User: The target is a DUF3782 domain-containing protein from the TACK group of archaea, possibly just one domain of it. Where does my nanobody sit on it?

Target: MLKRLDRHEEQLVKLREDMNRGFELIERRISALGARWGLQTEKAFREGLKGILEKEFGVKIERWIEKDKEGMVYDHPSDVELDVVKDGKTMLIEVSSHVKASDIPIFRRKAEFYEKVTGVRADRLVIVTPYADDRALEMAKEFGIEIYTKV

Starting nanobody: QVQLQESGGGLVQAGGSLRLSCTTSGRTFSLAAISWFRQAPGEEREFVGAIRISLGTKYYADSVKGRFTISRDNAKNTFYLQMNSLKTEDTAVYYCAATKRLRFDRADDVDYWGQGTQVTVSS

Predicted complex (target, then binder):
Amino acid sequence: MLKRLDRHEEQLVKLREDMNRGFELIERRISALGARWGLQTEKAFREGLKGILEKEFGVKIERWIEKDKEGMVYDHPSDVELDVVKDGKTMLIEVSSHVKASDIPIFRRKAEFYEKVTGVRADRLVIVTPYADDRALEMAKEFGIEIYTKV
Amino acid sequence: QVQLQESGGGLVQAGGSLRLSCTTSGRTFSLAAISWFRQAPGEEREFVGAIRISLGTKYYADSVKGRFTISRDNAKNTFYLQMNSLKTEDTAVYYCAATKRLRFDRADDVDYWGQGTQVTVSS
């Protein structure tokens, strides 16, 4: 049963339709949180991000974890973890404390693994991090991956 | 910065087979997919099929499923479109395409195009 939205909630729903603008707003909030990153784990940062996205935009972020028995993503058997937002379109989110250039192709492989397992092709790949190397920023542009970072 | 060169087109009778090749060069490491499109006279470019670069997952338009197969030879940087049980409606210019983003099945999603190769299926 859908709950009716008031005027504030209607504005948040409208912002959800422009994910670029929504993530730019979140980036400023995450930058403020990232200033204290040394006091937080990736888990705590992820929970903060989830709270921001769910409260501000009315979307739900679900943790997705699947065993990659064949080592498709990391070249050895491992769990593959992603945060997933579904709101008519599918967005895959990687949250990391530090993004290096080598992480970019891996995230693309995670997206392909997700697609293979679920049958759902993601529409956007997004990395959220307080810190990304310059080469990672450049490589993400080449790969069509968005990075939201404080600096 | 990516170049795509198609080859293998030609004239073939209905029910016949033909294999198209697409050789890739340039900055190919960031590509997400290689796709095949086709365009009949007076029509828009139509998605035929695609292969994901990293994991090799293959996709086909419904009109060609079971008849067309995509494969690749990494040593030669070449992708193939094997076309079997050809029909006259398969007559078109076939284009190899490359995309850097996740979506690949619309012409607007394509980042690089080859020049095309003609396939003509006669009755």

Expert: The site is largely helical and rich in charge. It includes target residues from Pro105 to Lys116, the stretch from Arg121 to Leu125, and Glu142 and Phe143. Numbering is sequential along each chain, with no antibody scheme. Every structure and outcome here is computed, and nothing is measured.

User: With the starting nanobody as the template, what does Leu102Tyr in CDR3 do?

Expert: The mutant ranks lower, so the template stays. Leucine rests against target Ala122 and Leu125. Tyrosine keeps these, reaches target Arg108 and Ala111, and hydrogen bonds to Glu115 and the Glu112 backbone. CDR2 contacts also rearrange, so accommodating the polar hydroxyl may cost more than the new bonds return.

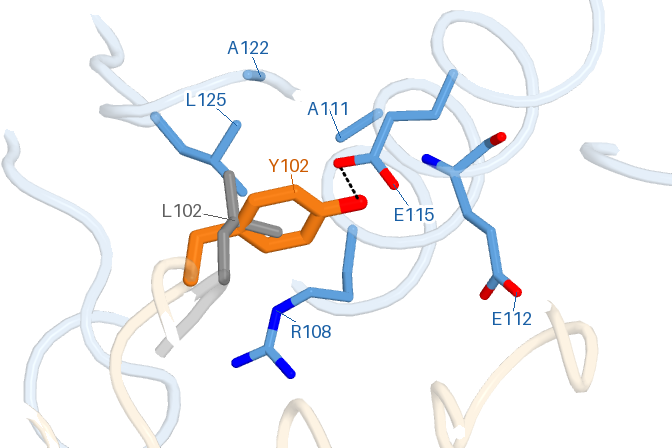
Leu102Tyr, with the old side chain gray, the new one orange, and target residues including Glu112, Glu115 and Leu125 blue. Here and below, any dashes link polar atoms that lie close in one sampled model; a bond that most other predictions lack is treated as absent in the text.

User: What about Tyr59Ala in CDR2 together with Leu102Ile?

Expert: The predicted effect is negative, and neither swap is kept. Isoleucine retains leucine's partners and adds target Ala111, while alanine gives up tyrosine's hydrogen bond and packing with target Glu115. That loss is a plausible cause, though the swaps are not separated.

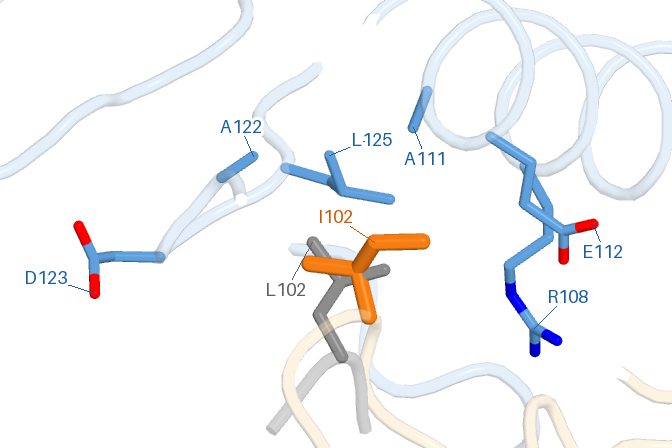
Leu102Ile beside target Ala111, Ala122, Asp123 and Leu125.

User: And Leu102Met?

Expert: Predicted affinity is higher, and this mutant becomes the template. Methionine still touches target Leu125 but trades Ala122 for Ala111 and Glu112. Its flexible, nonpolar chain may fit better between the target's helix and strand.

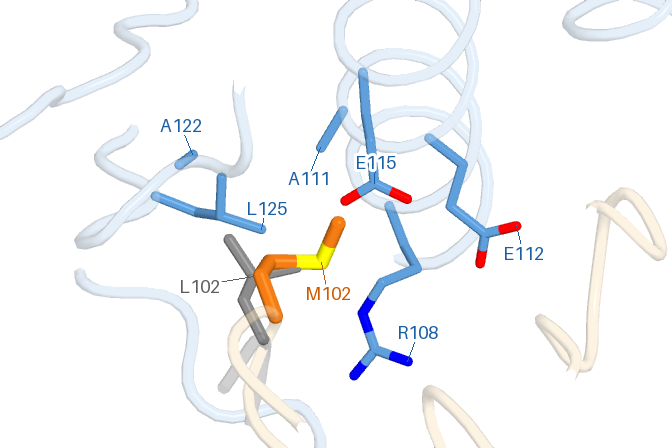
Leu102Met among target Ala111, Glu112, Ala122 and Leu125.

User: How does Met102Phe compare?

Expert: It ranks about the same, so methionine stays. The ring keeps methionine's partners and adds target Arg108, Glu115 and Ala122. There seems to be room for a large nonpolar group, although the broader contact brings no predicted gain.

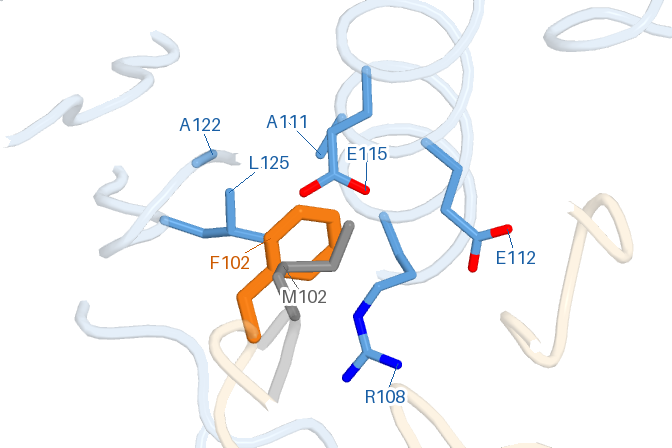
Met102Phe with target Arg108, Ala111, Glu112, Glu115, Ala122 and Leu125.

User: What happens with Phe29Ile in CDR1 plus Tyr59Asp?

Expert: Computed binding goes down sharply, and the template is unchanged. Phenylalanine lies against target Glu142 and Phe143, whereas isoleucine only grazes Phe143. Aspartate loses tyrosine's hydrogen bond and packing with target Glu115, and may be repelled by that glutamate. Either swap could contribute.

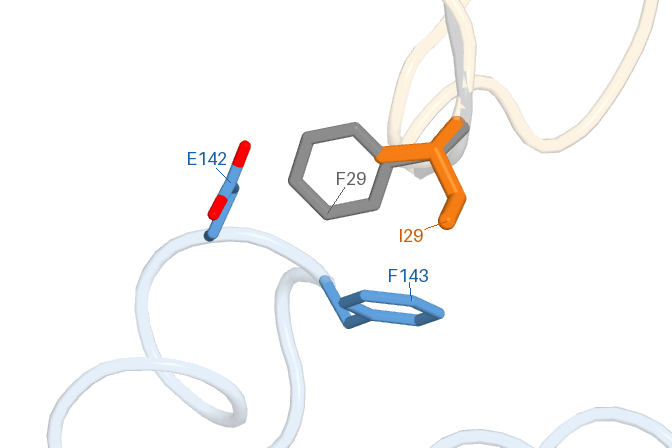
Phe29Ile next to target Glu142 and Phe143.

User: What does Ser54Ile do in CDR2?

Expert: It is predicted to be harmless, with no real gain, and is not kept. Serine only brushes target Arg109 and Glu112. Isoleucine packs against both and Arg108, and its backbone hydrogen bonds to Glu112. These added contacts don't explain the flat result.

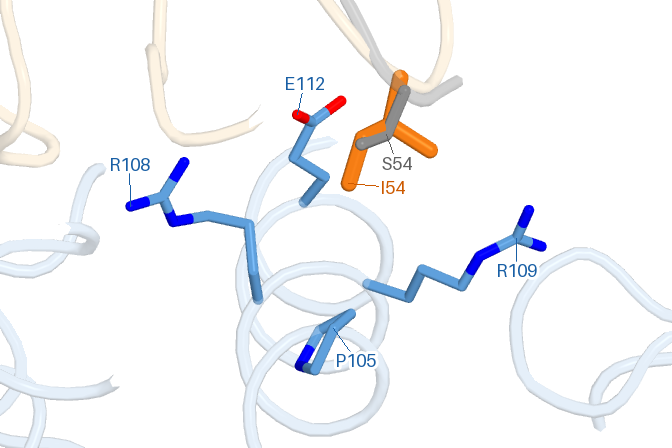
Ser54Ile near target Pro105, Arg108, Arg109 and Glu112.

User: And Arg52Asn, in the same loop?

Expert: Predicted affinity is lower, so arginine remains. It lies along target Glu112 and forms a salt bridge with Glu115, while the shorter, neutral asparagine hardly reaches either. Backbone hydrogen bonds from binder Leu31 and Leu55 to the target also vanish. Arginine's length and charge probably both suit this acidic patch.

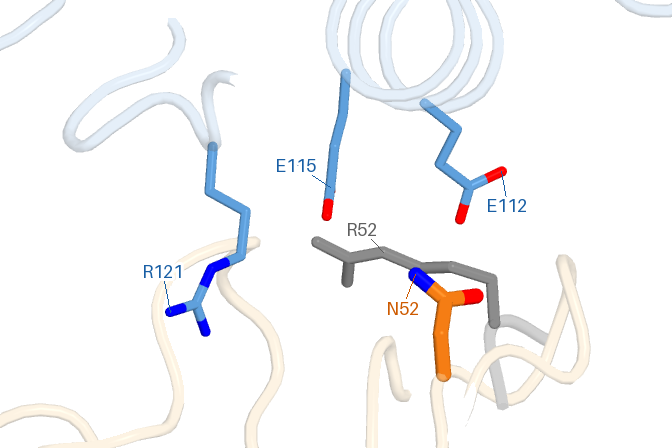
Arg52Asn with target Glu112, Glu115 and Arg121.

User: How does Arg103Thr in CDR3 fare?

Expert: This mutant ranks higher and is the new template. A salt bridge to target Asp123 gives way to simple packing against it. Elsewhere, binder Ser54 gains a backbone hydrogen bond to target Glu112, binder Tyr59 and Met102 shift their packing, and binder Arg52 is no longer close to the positive target Arg121. The smaller residue may let the whole interface settle more comfortably.

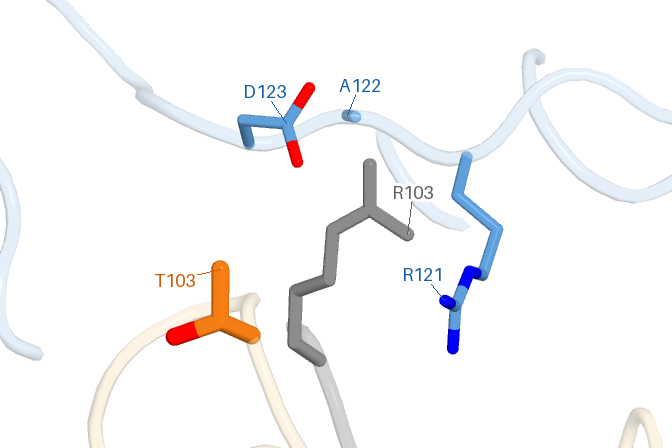
Arg103Thr beside target Arg121, Ala122 and Asp123.

User: What about Ser54Asp?

Expert: The predicted effect is strongly negative, so serine stays. In this template it hydrogen bonds to target Glu112 through both backbone and side chain. Aspartate gains a salt bridge with target Arg108 and touches Arg109, but puts its negative charge near Glu112. That repulsion and the lost bonds probably outweigh the gain, and some CDR3 packing goes too.

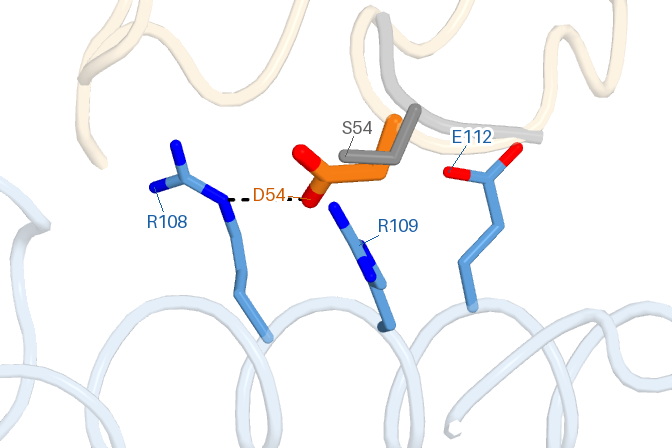
Ser54Asp among target Arg108, Arg109 and Glu112.

User: What is the outcome for Arg52Glu?

Expert: It ranks far lower and is dropped. The mutant cannot be placed on the target with confidence, so its contacts are unknown. A likely reason is that an acid replaces arginine's attraction to target Glu115 with repulsion from both Glu115 and Glu112.

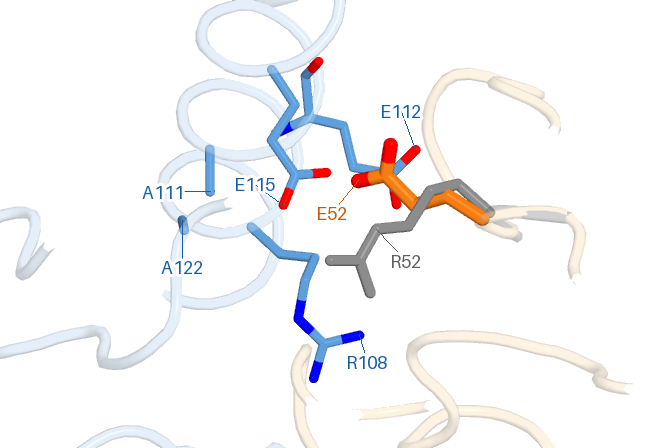
Arg52Glu laid onto the template's pose, with target residues including Glu112 and Glu115.

User: And Phe29Lys?

Expert: Computed binding is about level, and phenylalanine is retained. Its packing against target Glu142 and Phe143 shrinks to lysine's faint touch on Phe143, so that packing seems dispensable. This points toward Tyr59Asp as the trouble in the earlier pair, though the template and the replacement at binder position 29 both differ.

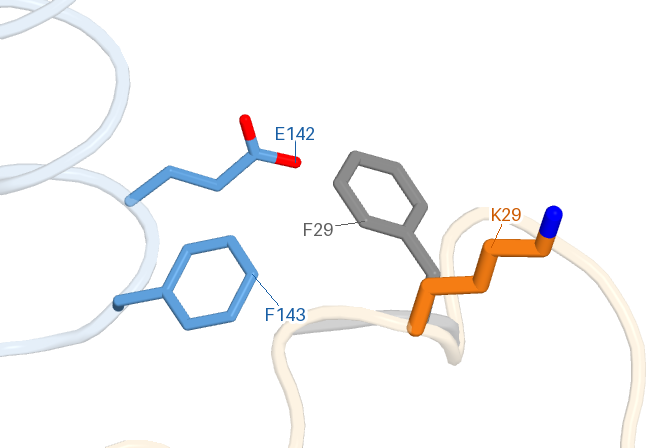
Phe29Lys alongside target Glu142 and Phe143.

User: What do Tyr59His and, in CDR3, Phe104His do together?

Expert: The pair is predicted to be harmful and is not carried forward. Binder His59 still hydrogen bonds to target Glu115, but packs there instead of on Arg121. Binder His104 leans on target Arg121 as phenylalanine does, and binder Ser54 loses its side-chain bond to target Glu112. Smaller, more polar rings may cover the target arginine less well, but neither swap can be singled out.

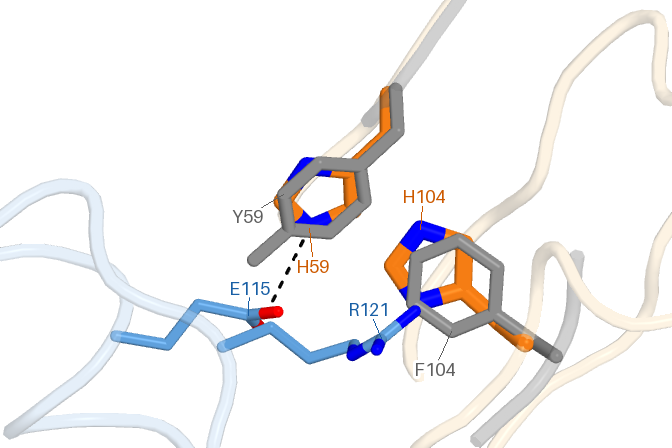
Tyr59His and Phe104His with target Glu115 and Arg121.

User: How about Arg27Lys in CDR1?

Expert: The predicted effect is roughly neutral, leaving the template as it is. Arginine forms a salt bridge with target Glu142, while lysine makes no lasting contact. That bridge apparently contributes little.

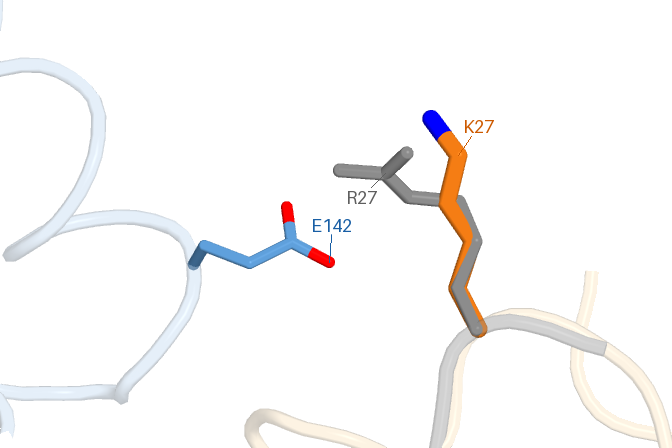
Arg27Lys and target Glu142.

User: What happens with Ser54Tyr and Thr57Ile, both in CDR2?

Expert: Computed binding goes up, and both swaps enter the template. Tyrosine gives up serine's side-chain bond to target Glu112 but keeps the backbone one. It also packs against target Met72, Arg109 and Glu112, and hydrogen bonds to Arg109 and the Met72 backbone. Where threonine only skims target Lys116, isoleucine lies across Glu112, Glu115 and Lys116. Covering the nonpolar stems of these charged side chains may help, though each swap's share is unknown.

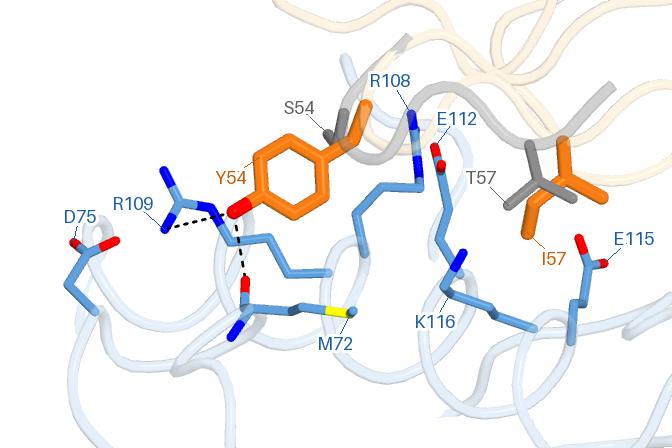
Ser54Tyr and Thr57Ile with target residues including Met72, Arg109, Glu112, Glu115 and Lys116.

User: And Gly56Asp in CDR2 with Lys100Met in CDR3?

Expert: Predicted affinity is essentially unchanged, so neither is adopted. Aspartate, like glycine, scarcely meets target Glu112. Methionine adds packing against target Glu142 and preserves the hydrogen bond to Arg108, which comes from the binder backbone and so needs no lysine side chain.

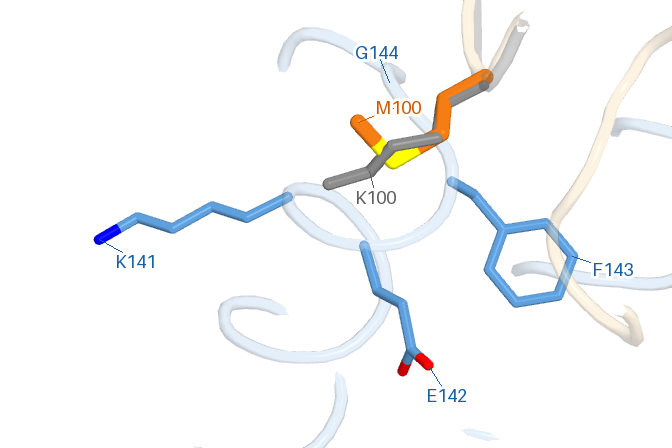
Lys100Met near target Lys141, Glu142, Phe143 and Gly144.

User: Which design is best overall?

Expert: The one carrying Ser54Tyr, Thr57Ile, Leu102Met and Arg103Thr. It ranks far higher than the starting nanobody, and its interface is predicted with confidence.

Final nanobody: QVQLQESGGGLVQAGGSLRLSCTTSGRTFSLAAISWFRQAPGEEREFVGAIRIYLGIKYYADSVKGRFTISRDNAKNTFYLQMNSLKTEDTAVYYCAATKRMTFDRADDVDYWGQGTQVTVSS

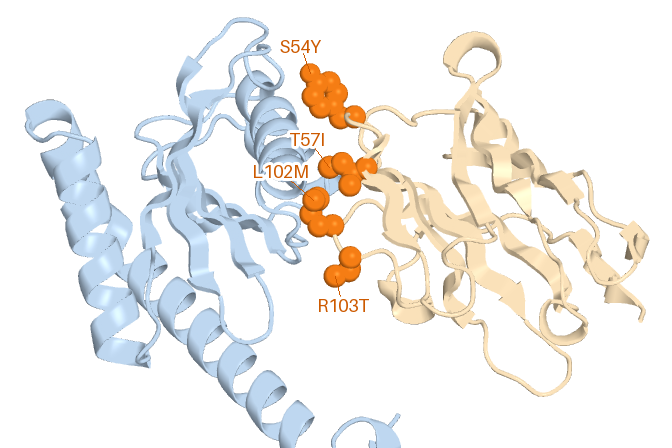
The whole final complex, with the target pale blue, the binder pale orange, and side chains that differ from the start as orange spheres.

User: What does this target want from a binder?

Expert: The predictions favor an interface carried by CDR2 and CDR3, over the target helix from Arg108 to Lys116 and the neighboring Arg121 to Leu125 stretch. In CDR2, they favor a long, positive arginine at 52 facing target Glu115, and tyrosine at 59 spanning target Glu115 and Arg121, although the evidence for that tyrosine comes only from paired swaps. Tyrosine at 54 and isoleucine at 57 are favored as a pair.

In CDR3, they favor methionine at 102, with the similarly nonpolar phenylalanine about equal, and a small, neutral threonine over arginine at 103. Binder Phe104 and Asp105 meet target Arg121, but neither is tested alone. Binder positions 27, 29, 56 and 100 look more tolerant.

The predictions argue most strongly against acids at binder positions 52 and 54, and possibly 59, near target Glu112 and Glu115. They also disfavor a short, neutral asparagine at 52 and tyrosine at 102, even though that tyrosine touches more of the target than the leucine it replaces.